# Fitting a minibinder to a fungal NmrA-like protein

How does a small protein cover a surface that is oily in one place and charged just beside it? This site on an NmrA-like domain-containing protein from Dothideomycetes combines hydrophobic helix faces, a strand offering backbone hydrogen bonds, and loops carrying acids and bases. A binder must bury the nonpolar patches while finding partners for any polar groups it covers.

Target sequence: MENLVEPGLVYTITQLGKIFTACQDGVIPFVSADDIASVAFHALTDAKSHDTDIRILGPENLTYDDIAAKLSKTLGRTIEHVKQDEEGRYQELVQAGVSEYYARFITNLEVKAAGGLEEGSNDAVLKVTGRPPKSFDVFVEENKAVWPL

Starting minibinder, 86 residues: VKFDEDNGTLELDFKLKGGDHDETLIVEGDFKTGTAKAVPSEATRLFSHGARQRSRTSDDDPNERRVRLDFEDDDDDDFYFEAVVR

Co-folded model of the target and the binder:
């Protein structure tokens, strides 16, 4: 979720009304970094010292078209998801000042989402923390001051 | 690891492995609520699509605990965040 509050994406959302991805129509189990942090906190501080292997997922499988629609509704203006190919997305990230290493990583992540490789659902956050994972609508409400329009 | 006895909070620093520069994901845990927050940074962006957590007890030190956070689509073991606590 927190990629949407990064300065680069804040700029394109607020100044251009656009979200650029190579995700196409891929569904993604968007998760809050706070939920990842809470699961990690338990892994490091719980009395148990057993090996674990956990997928930490959000409560919803969403497309970036869904994300753009939710932001458009909250901000009261059109936010468009612009679908790029792999090379176009990579070059856009490099031109925005992202290192070639991270631009390749981010682009590969988005291309895998486009192929349906990131879809998933589980109850790991609930089982580990005793709380349901944060929804995207709650995340937007908590962070909407970041997108001043 | 920094523990604040007055507030019952703990700071956990996850160090980036295999990147092209140093990066730290800072986790602020609260023992009173059993919840934590990630301090906003570029590191928090990398997990937007999910994470895979693996935790291990050290073979050499039973008090040492290692947690790594992998990116959801990462099937390469050379790019991840890791914290080690004793």
């Amino acid at each position: 979720m927190e990629n949407l509050v990064e300065p680069g994406l804040v700029y394109t959302i607020t100044q251009l009304g656009k979200i650029f991805t190579a995700c196409q129509d891929g569904v993604i189990p968007f998760v809050s970094a706070d939920d990842i942090a809470s699961v990690a906190f338990h892994a490091l501080t719980d009395a148990k010292s057993h090996d674990t292997d956990i997928r930490i997922l959000g409560p919803e499988n969403l497309t970036y078209d869904d994300i753009a629609a939710k932001l458009s509704k909250t901000l009261g203006r059109t936010i468009e998801h612009v679908k790029q190919d792999e090379e176009g997305r990579y070059q856009e990230l490099v031109q925005a000042g992202v290192s070639e290493y991270y631009a390749r990583f981010i682009t590969n992540l988005e291309v895998k989402a486009a192929g349906g490789l990131e879809e998933g659902s589980n109850d790991a956050v609930l089982k580990v923390t005793g709380r349901p994972p944060k929804s995207f609508d709650v995340f937007v409400e908590e962070n909407k001051a970041v997108w001043p329009l | 690891v920094k523990f604040d006895e007055d507030n019952g909070t703990l700071e956990l620093d996850f160090k980036l492995k295999g990147g092209d520069h140093d990066e730290t994901l800072i986790v602020e845990g609260d023992f009173k609520t059993g919840t934590a927050k990630a301090v906003p940074s570029e590191a928090t962006r990398l997990f937007s699509h999910g994470a895979r957590q693996r935790s291990r007890t050290s073979d050499d030190d039973p008090n040492e605990r290692r947690v790594r956070l992998d990116f959801e689509d990462d099937d390469d073991d050379d790019f991840y965040f890791e914290a080690v606590v004793r």

Every structure and binding effect described here is a computational prediction, not a measurement. Each variant is compared with the parent sequence, the best design so far, and its mutations carry forward only if it is predicted to bind better. Mutations are always in the binder, and residues of the target are identified as such.

## S41V/V67K

What happens with valine at loop position 41 and lysine at strand position 67? The variant is expected to be a much weaker binder, and no reliable pose emerges. In the parent, S41 has no lasting contact, while V67 rests on target A43 and L44. Burying a charge against that nonpolar pair is a plausible cause, though S41V may contribute.

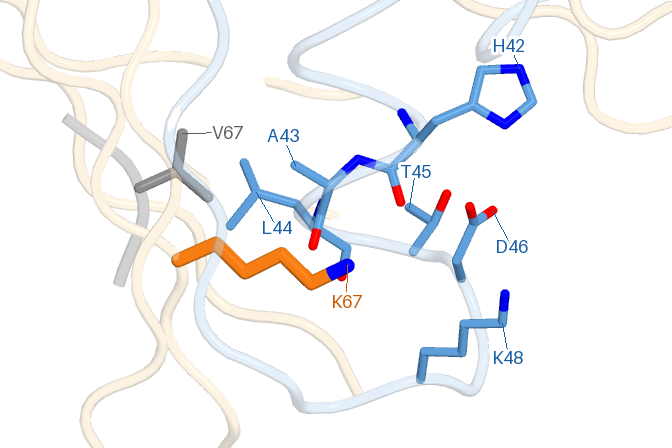
V67K, overlaid on the earlier pose near target A43 and L44, with the old side chain gray, the new one orange and target residues blue. Throughout, dashed lines are the polar contacts of just the one model drawn; the discussion ignores those that don't recur across predictions.

## G29I/S41H

How does the binder respond to isoleucine in its third strand and histidine at 41? The pair is expected to reduce affinity. I29 meets target F41, which glycine only grazed, and H41 stays uninvolved. Meanwhile binder L10 and L12 lose that same ring, so the new contact may simply displace older ones.

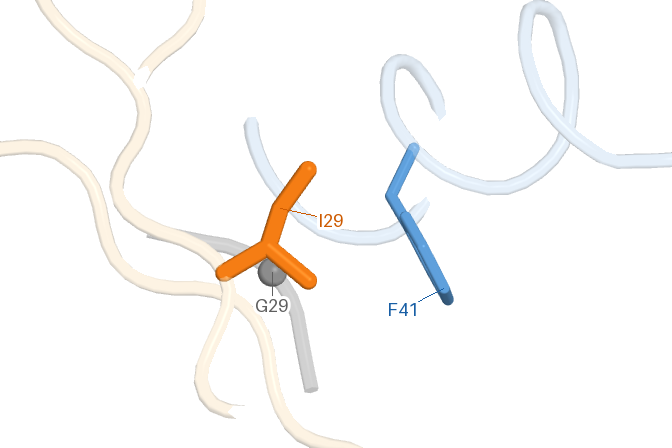
G29I beside target F41.

## G29N/R56I

What about asparagine at 29, with isoleucine in the fifth strand? Predicted affinity hardly moves. N29 also reaches target F41, but binder F31 lets go of it, and I56 gives up the arginine's contact with target D51. Adding a neighbor to the ring again looks like an exchange.

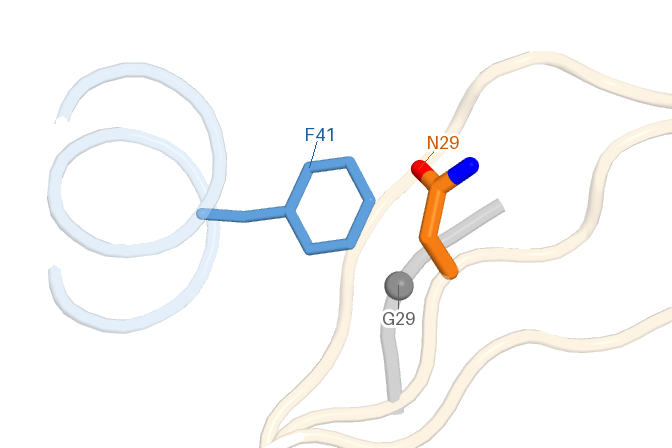
G29N next to target F41.

## L12E/F31D

Suppose two hydrophobic residues become acids? The variant is expected to bind about as well as the parent sequence. E12 retains target L44 but loses F41, and D31 keeps only a trace of the phenylalanine's packing on target F41 and T45. Perhaps this edge is exposed enough for the charges to stay hydrated.

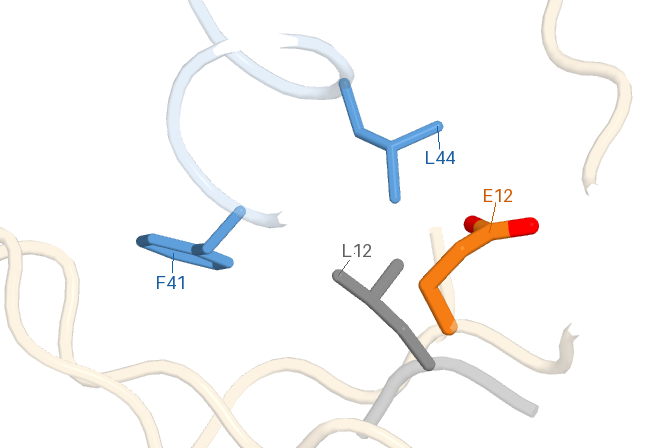
L12E with target F41 and L44.

## A36L/R52E

What follows from a larger side chain at 36 and a reversed charge at 52? No clear change in affinity is expected. L36 still touches target F41 but loses the alanine's backbone hydrogen bond to target S38, while E52 forfeits a salt bridge to target D53. New contacts elsewhere, including binder E23 bonding to target Y102, may compensate.

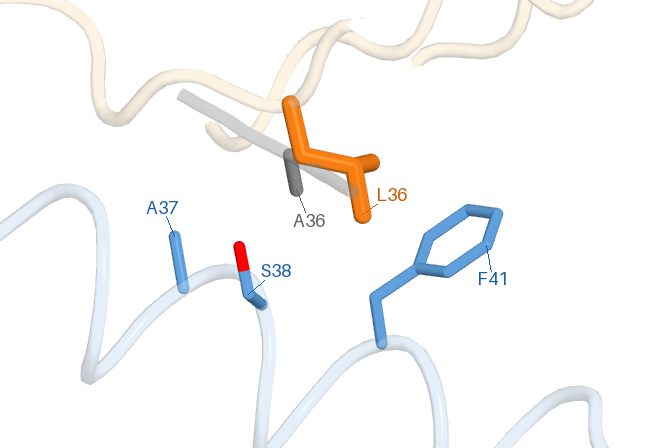
A36L among target A37, S38 and F41.

## R65H/F71L

How do two smaller side chains in the sixth strand fare? Predicted binding stays level. L71 takes over the phenylalanine's packing on target F105. H65 loses the arginine's hydrogen bonds to the backbone of target A43 and D46, which suggests that those bonds are dispensable.

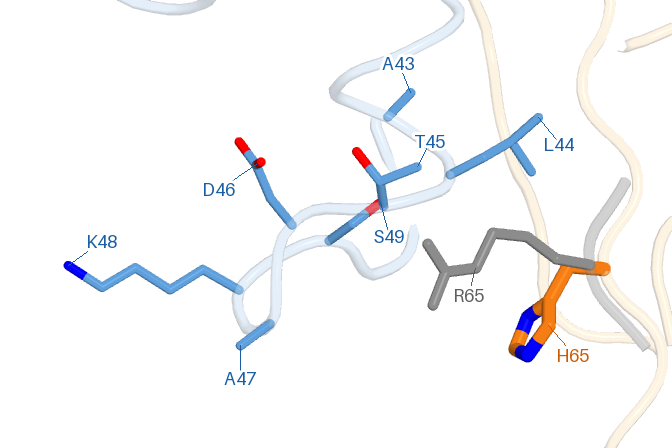
R65H facing target A43 through S49.

## G34R/F79L

What does arginine at 34 do alongside leucine at 79? This variant is expected to be a stronger binder and becomes the parent sequence. Glycine offered only a backbone hydrogen bond to target H42. R34 keeps it, adds side-chain bonds to target H42 and T45, and forms a salt bridge with target D46.

In its loop, L79 holds target Y101 and F105 but releases Y102. Arginine's long reach to the polar end of the target helix is an appealing explanation, although neither mutation is tested alone.

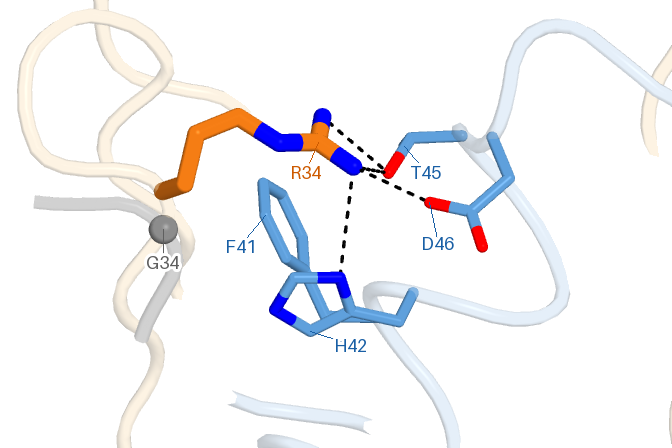
G34R with target F41, H42, T45 and D46.

## S55A/V67A

What if two strand residues are trimmed to alanine? Affinity is expected to stay similar, although the pose shifts. S55 bonded to target H50 and T52, whereas A55 pairs its backbone with target I54. A67 keeps target L44 and loses A43. The binder seems able to settle around these small nonpolar replacements.

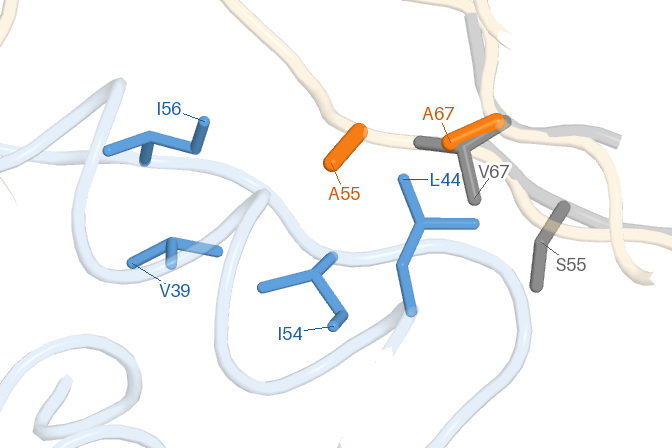
S55A/V67A, with the old binder overlaid on the new pose, near target V39, L44, I54 and I56.

## D73N/D77G

What comes of removing two negative charges from one loop? The predicted effect is neutral. In this parent, neither aspartate has a lasting target contact. G77 remains unengaged, while N73 touches target K112 and L117 and bonds to K112 through its backbone. A neutral amide may sit more easily near target E118, but this pairing shows no net benefit.

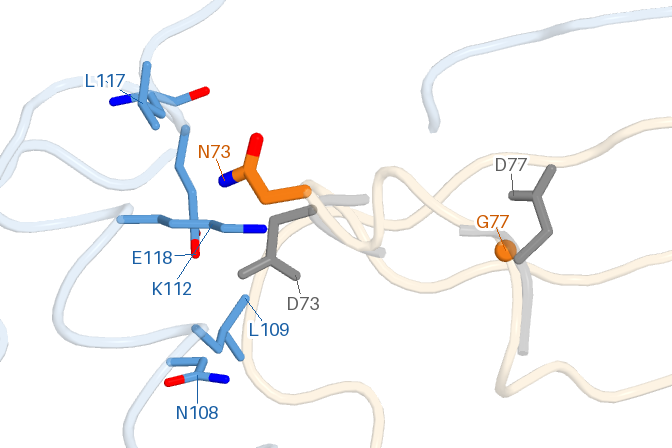
D73N near target K112, L117 and E118.

## A36P/A38S

How does the fourth strand take a proline and a serine? The variant is expected to be a far weaker binder. S38 keeps the alanine's contacts and adds a hydrogen bond to target D34. P36 still touches target F41, but the backbone bond to target S38 disappears, as does binder R34's to target H42.

Leucine at 36 also lost the bond to target S38 without a predicted penalty, so that loss is an incomplete explanation. Proline's rigid ring may distort the strand, though the serine cannot be cleared.

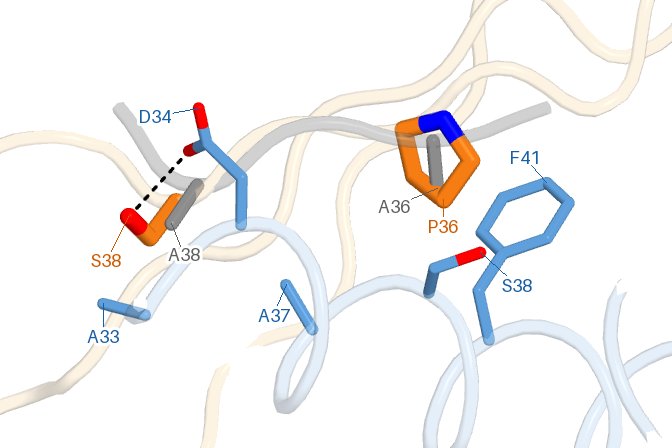
A36P/A38S along target A33, D34, A37, S38 and F41.

## Q53V/D73N

Does asparagine at 73 behave differently beside valine at 53? Once more, affinity is expected to match the parent's. V53 loses the glutamine's hydrogen bond to target T52 but preserves packing on target V39 and I56 and backbone pairing with I54, which may be this position's main job. N73 again engages target K112 and L117.

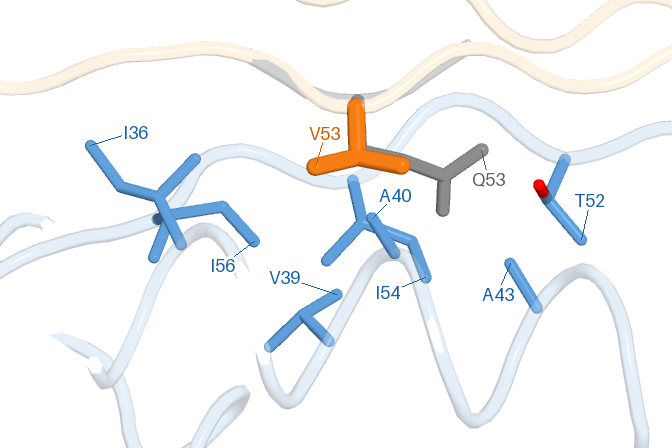
Q53V among target V39, A40, T52, I54 and I56.

## F31E/R65M

What happens when glutamate takes position 31 and methionine takes 65? Little difference in binding is predicted. E31 retains target F41 but loses T45, and M65 cannot reproduce the arginine's bonds to the backbone of target L44, D46 and A47. As in the earlier variants, both positions appear forgiving.

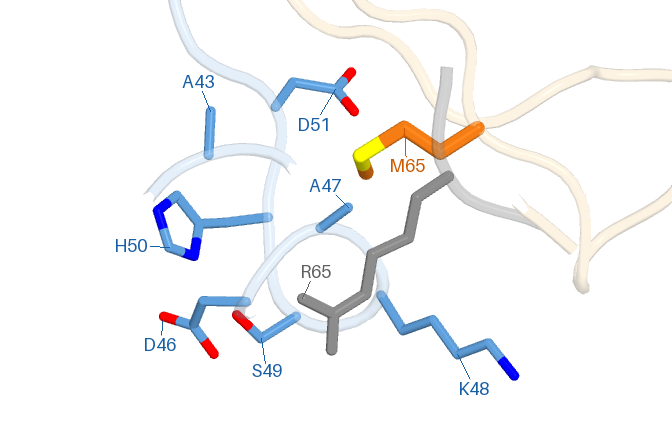
R65M near target A43, D46, A47 and H50.

## T35Q/R45H

How about glutamine in the fourth strand and histidine in the binder's helix? The variant is expected to be neither stronger nor weaker. Q35 adds a hydrogen bond to target R131, which threonine only touched. H45 keeps target V5 and E6 but loses E2. Polar contacts like these may gain little over contact with water.

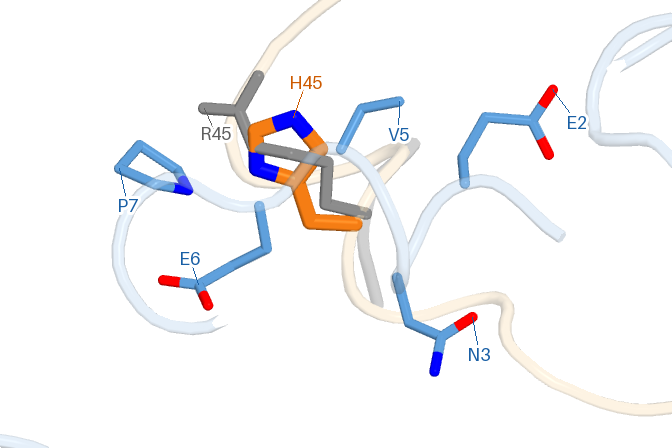
R45H beside target E2, V5 and E6.

## A51P/E72P

What do prolines at strand position 51 and loop position 72 bring? They are expected to reduce affinity. P51 keeps the alanine's packing on target I36 and I56 and its backbone bond to I56. E72 only brushed target R55, whereas P72 meets target L109 and E118. These contacts do not explain the decline, and backbone strain is one possibility.

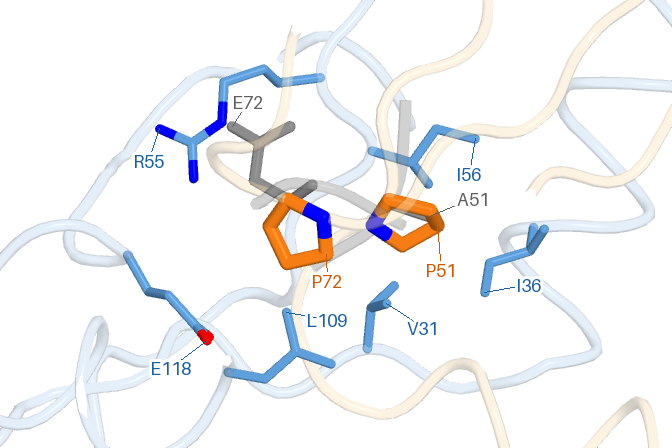
A51P/E72P with target I36, R55, I56, L109 and E118.

## G29S/A51Q

What results from serine at 29 and glutamine at 51? A weaker binder is expected. S29 touches target F41, while Q51 leaves target I36 and I56 for I28 and loses the backbone pairing with I56. A long polar side chain probably fits the alanine's nonpolar niche poorly, though the serine could share responsibility.

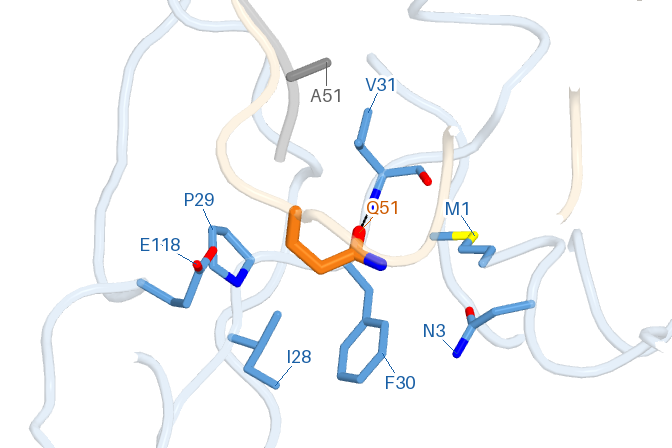
A51Q, with the old binder overlaid on the new pose, near target I28, P29, F30 and V31.

## A38Y/R45N

How do tyrosine at 38 and asparagine at 45 compare with the parent sequence? Predicted affinity is essentially unchanged. Y38 extends from target A33 onto I36 and A37 but loses the backbone bond to target D34. N45 trades the arginine's contact with target V5 for N3 and bonds to target E6. Gains and losses may cancel.

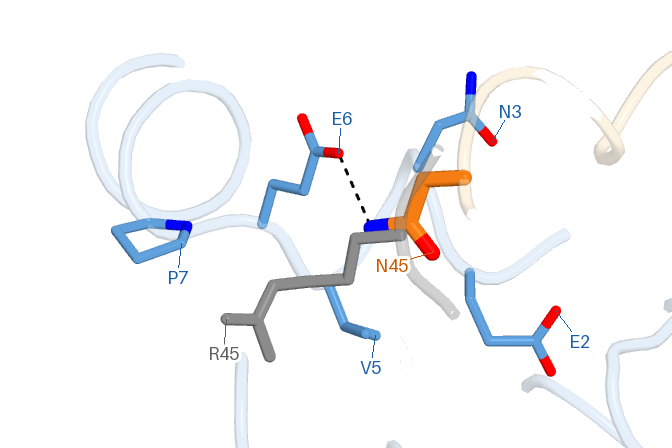
R45N among target E2, N3, V5 and E6.

## R54S/D73N

What if asparagine at 73 accompanies serine at strand position 54? The combination is expected to enhance affinity and becomes the parent sequence. S54 gives up the arginine's salt bridge with target D53. N73, unlike the aspartate, hydrogen-bonds with target K112 and the backbone of L117, and binder H49 gains target F30 and Y64.

D73N brought no predicted gain with its other partners, so R54S or the combination may matter. The contacts do not reveal why shedding the arginine would help.

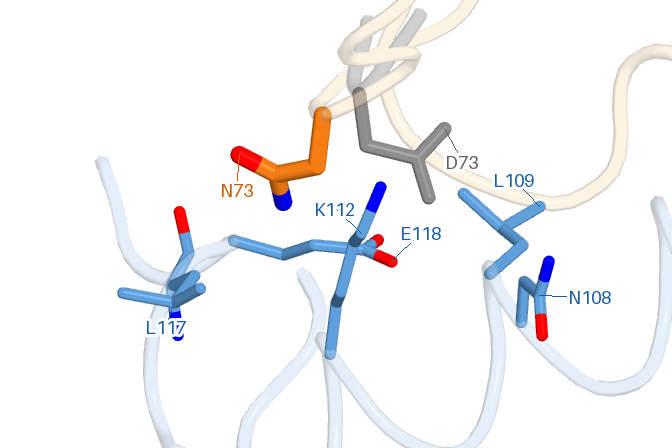
D73N with target L109, K112, L117 and E118.

## L46R/V67A

How does arginine in the helix combine with alanine at 67? This variant is expected to be a weaker binder. R46 touches target Y102 as leucine did, and A67 again keeps target L44 while losing A43. Since V67A was tolerated with S55A, suspicion falls on placing a charge against the aromatic patch, although the parent has since changed.

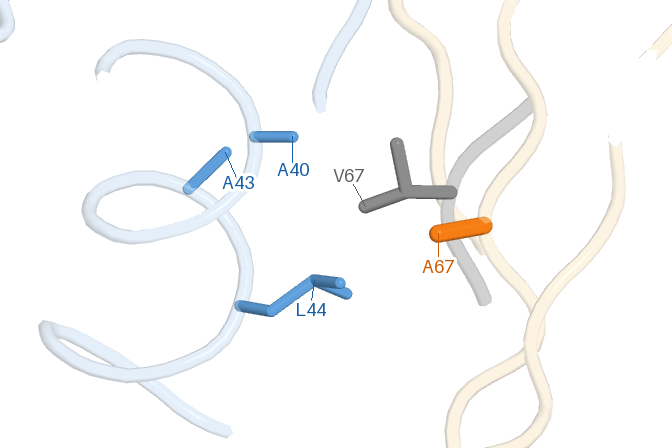
V67A near target A40, A43 and L44.

## L12M/D75S

What is the effect of methionine at strand position 12 and serine at loop position 75? Together they are expected to reduce affinity. M12 preserves the leucine's packing on target F41 and L44, but S75 loses the aspartate's salt bridge to target K112. With even glutamate tolerated earlier at 12, the missing charge pair is the likelier cause.

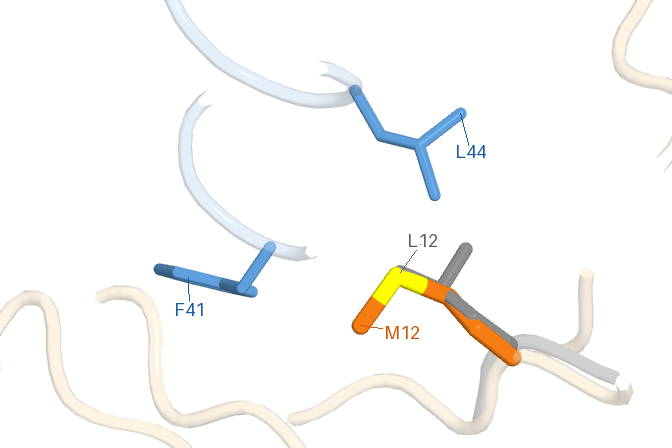
L12M against target F41 and L44.

## What the target asks of a binder

The best design carries G34R/R54S/D73N/F79L. It is expected to be a stronger binder than the starting design, and its interface is predicted with confidence.

Final sequence: VKFDEDNGTLELDFKLKGGDHDETLIVEGDFKTRTAKAVPSEATRLFSHGARQSSRTSDDDPNERRVRLDFENDDDDDLYFEAVVR

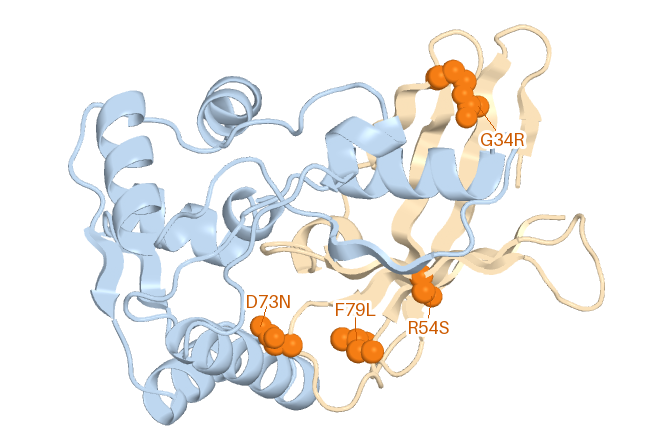
The final complex, with the target pale blue, the binder pale orange and the side chains that differ from the start as orange spheres.

The predictions favor a nonpolar face against the target helix bearing I36, A40, F41, A43 and L44, with compact side chains at binder positions 36, 51 and 67. Backbone pairing through binder A51, Q53 and S55 holds the target strand from T52 to I56. Binder L46, F71 and L79 cover the aromatic patch of target Y101, Y102 and F105, where leucine appears able to stand in for phenylalanine.

Around this core, the favored design places arginine at 34 near target D46, aspartate at 75 near target K112, a neutral amide at 73 and a small serine at 54. Binder H49, never varied, packs on target I28 and L109 and bonds to E118. Positions 31, 45 and 65 seem tolerant of change.

The predictions argue against proline in the contacting strands, positive charge at 46 or 67, a long polar side chain at 51 and loss of the acid at 75. Both variants that replace S41 also fare worse. Because the mutations come in pairs, each of these preferences remains an inference.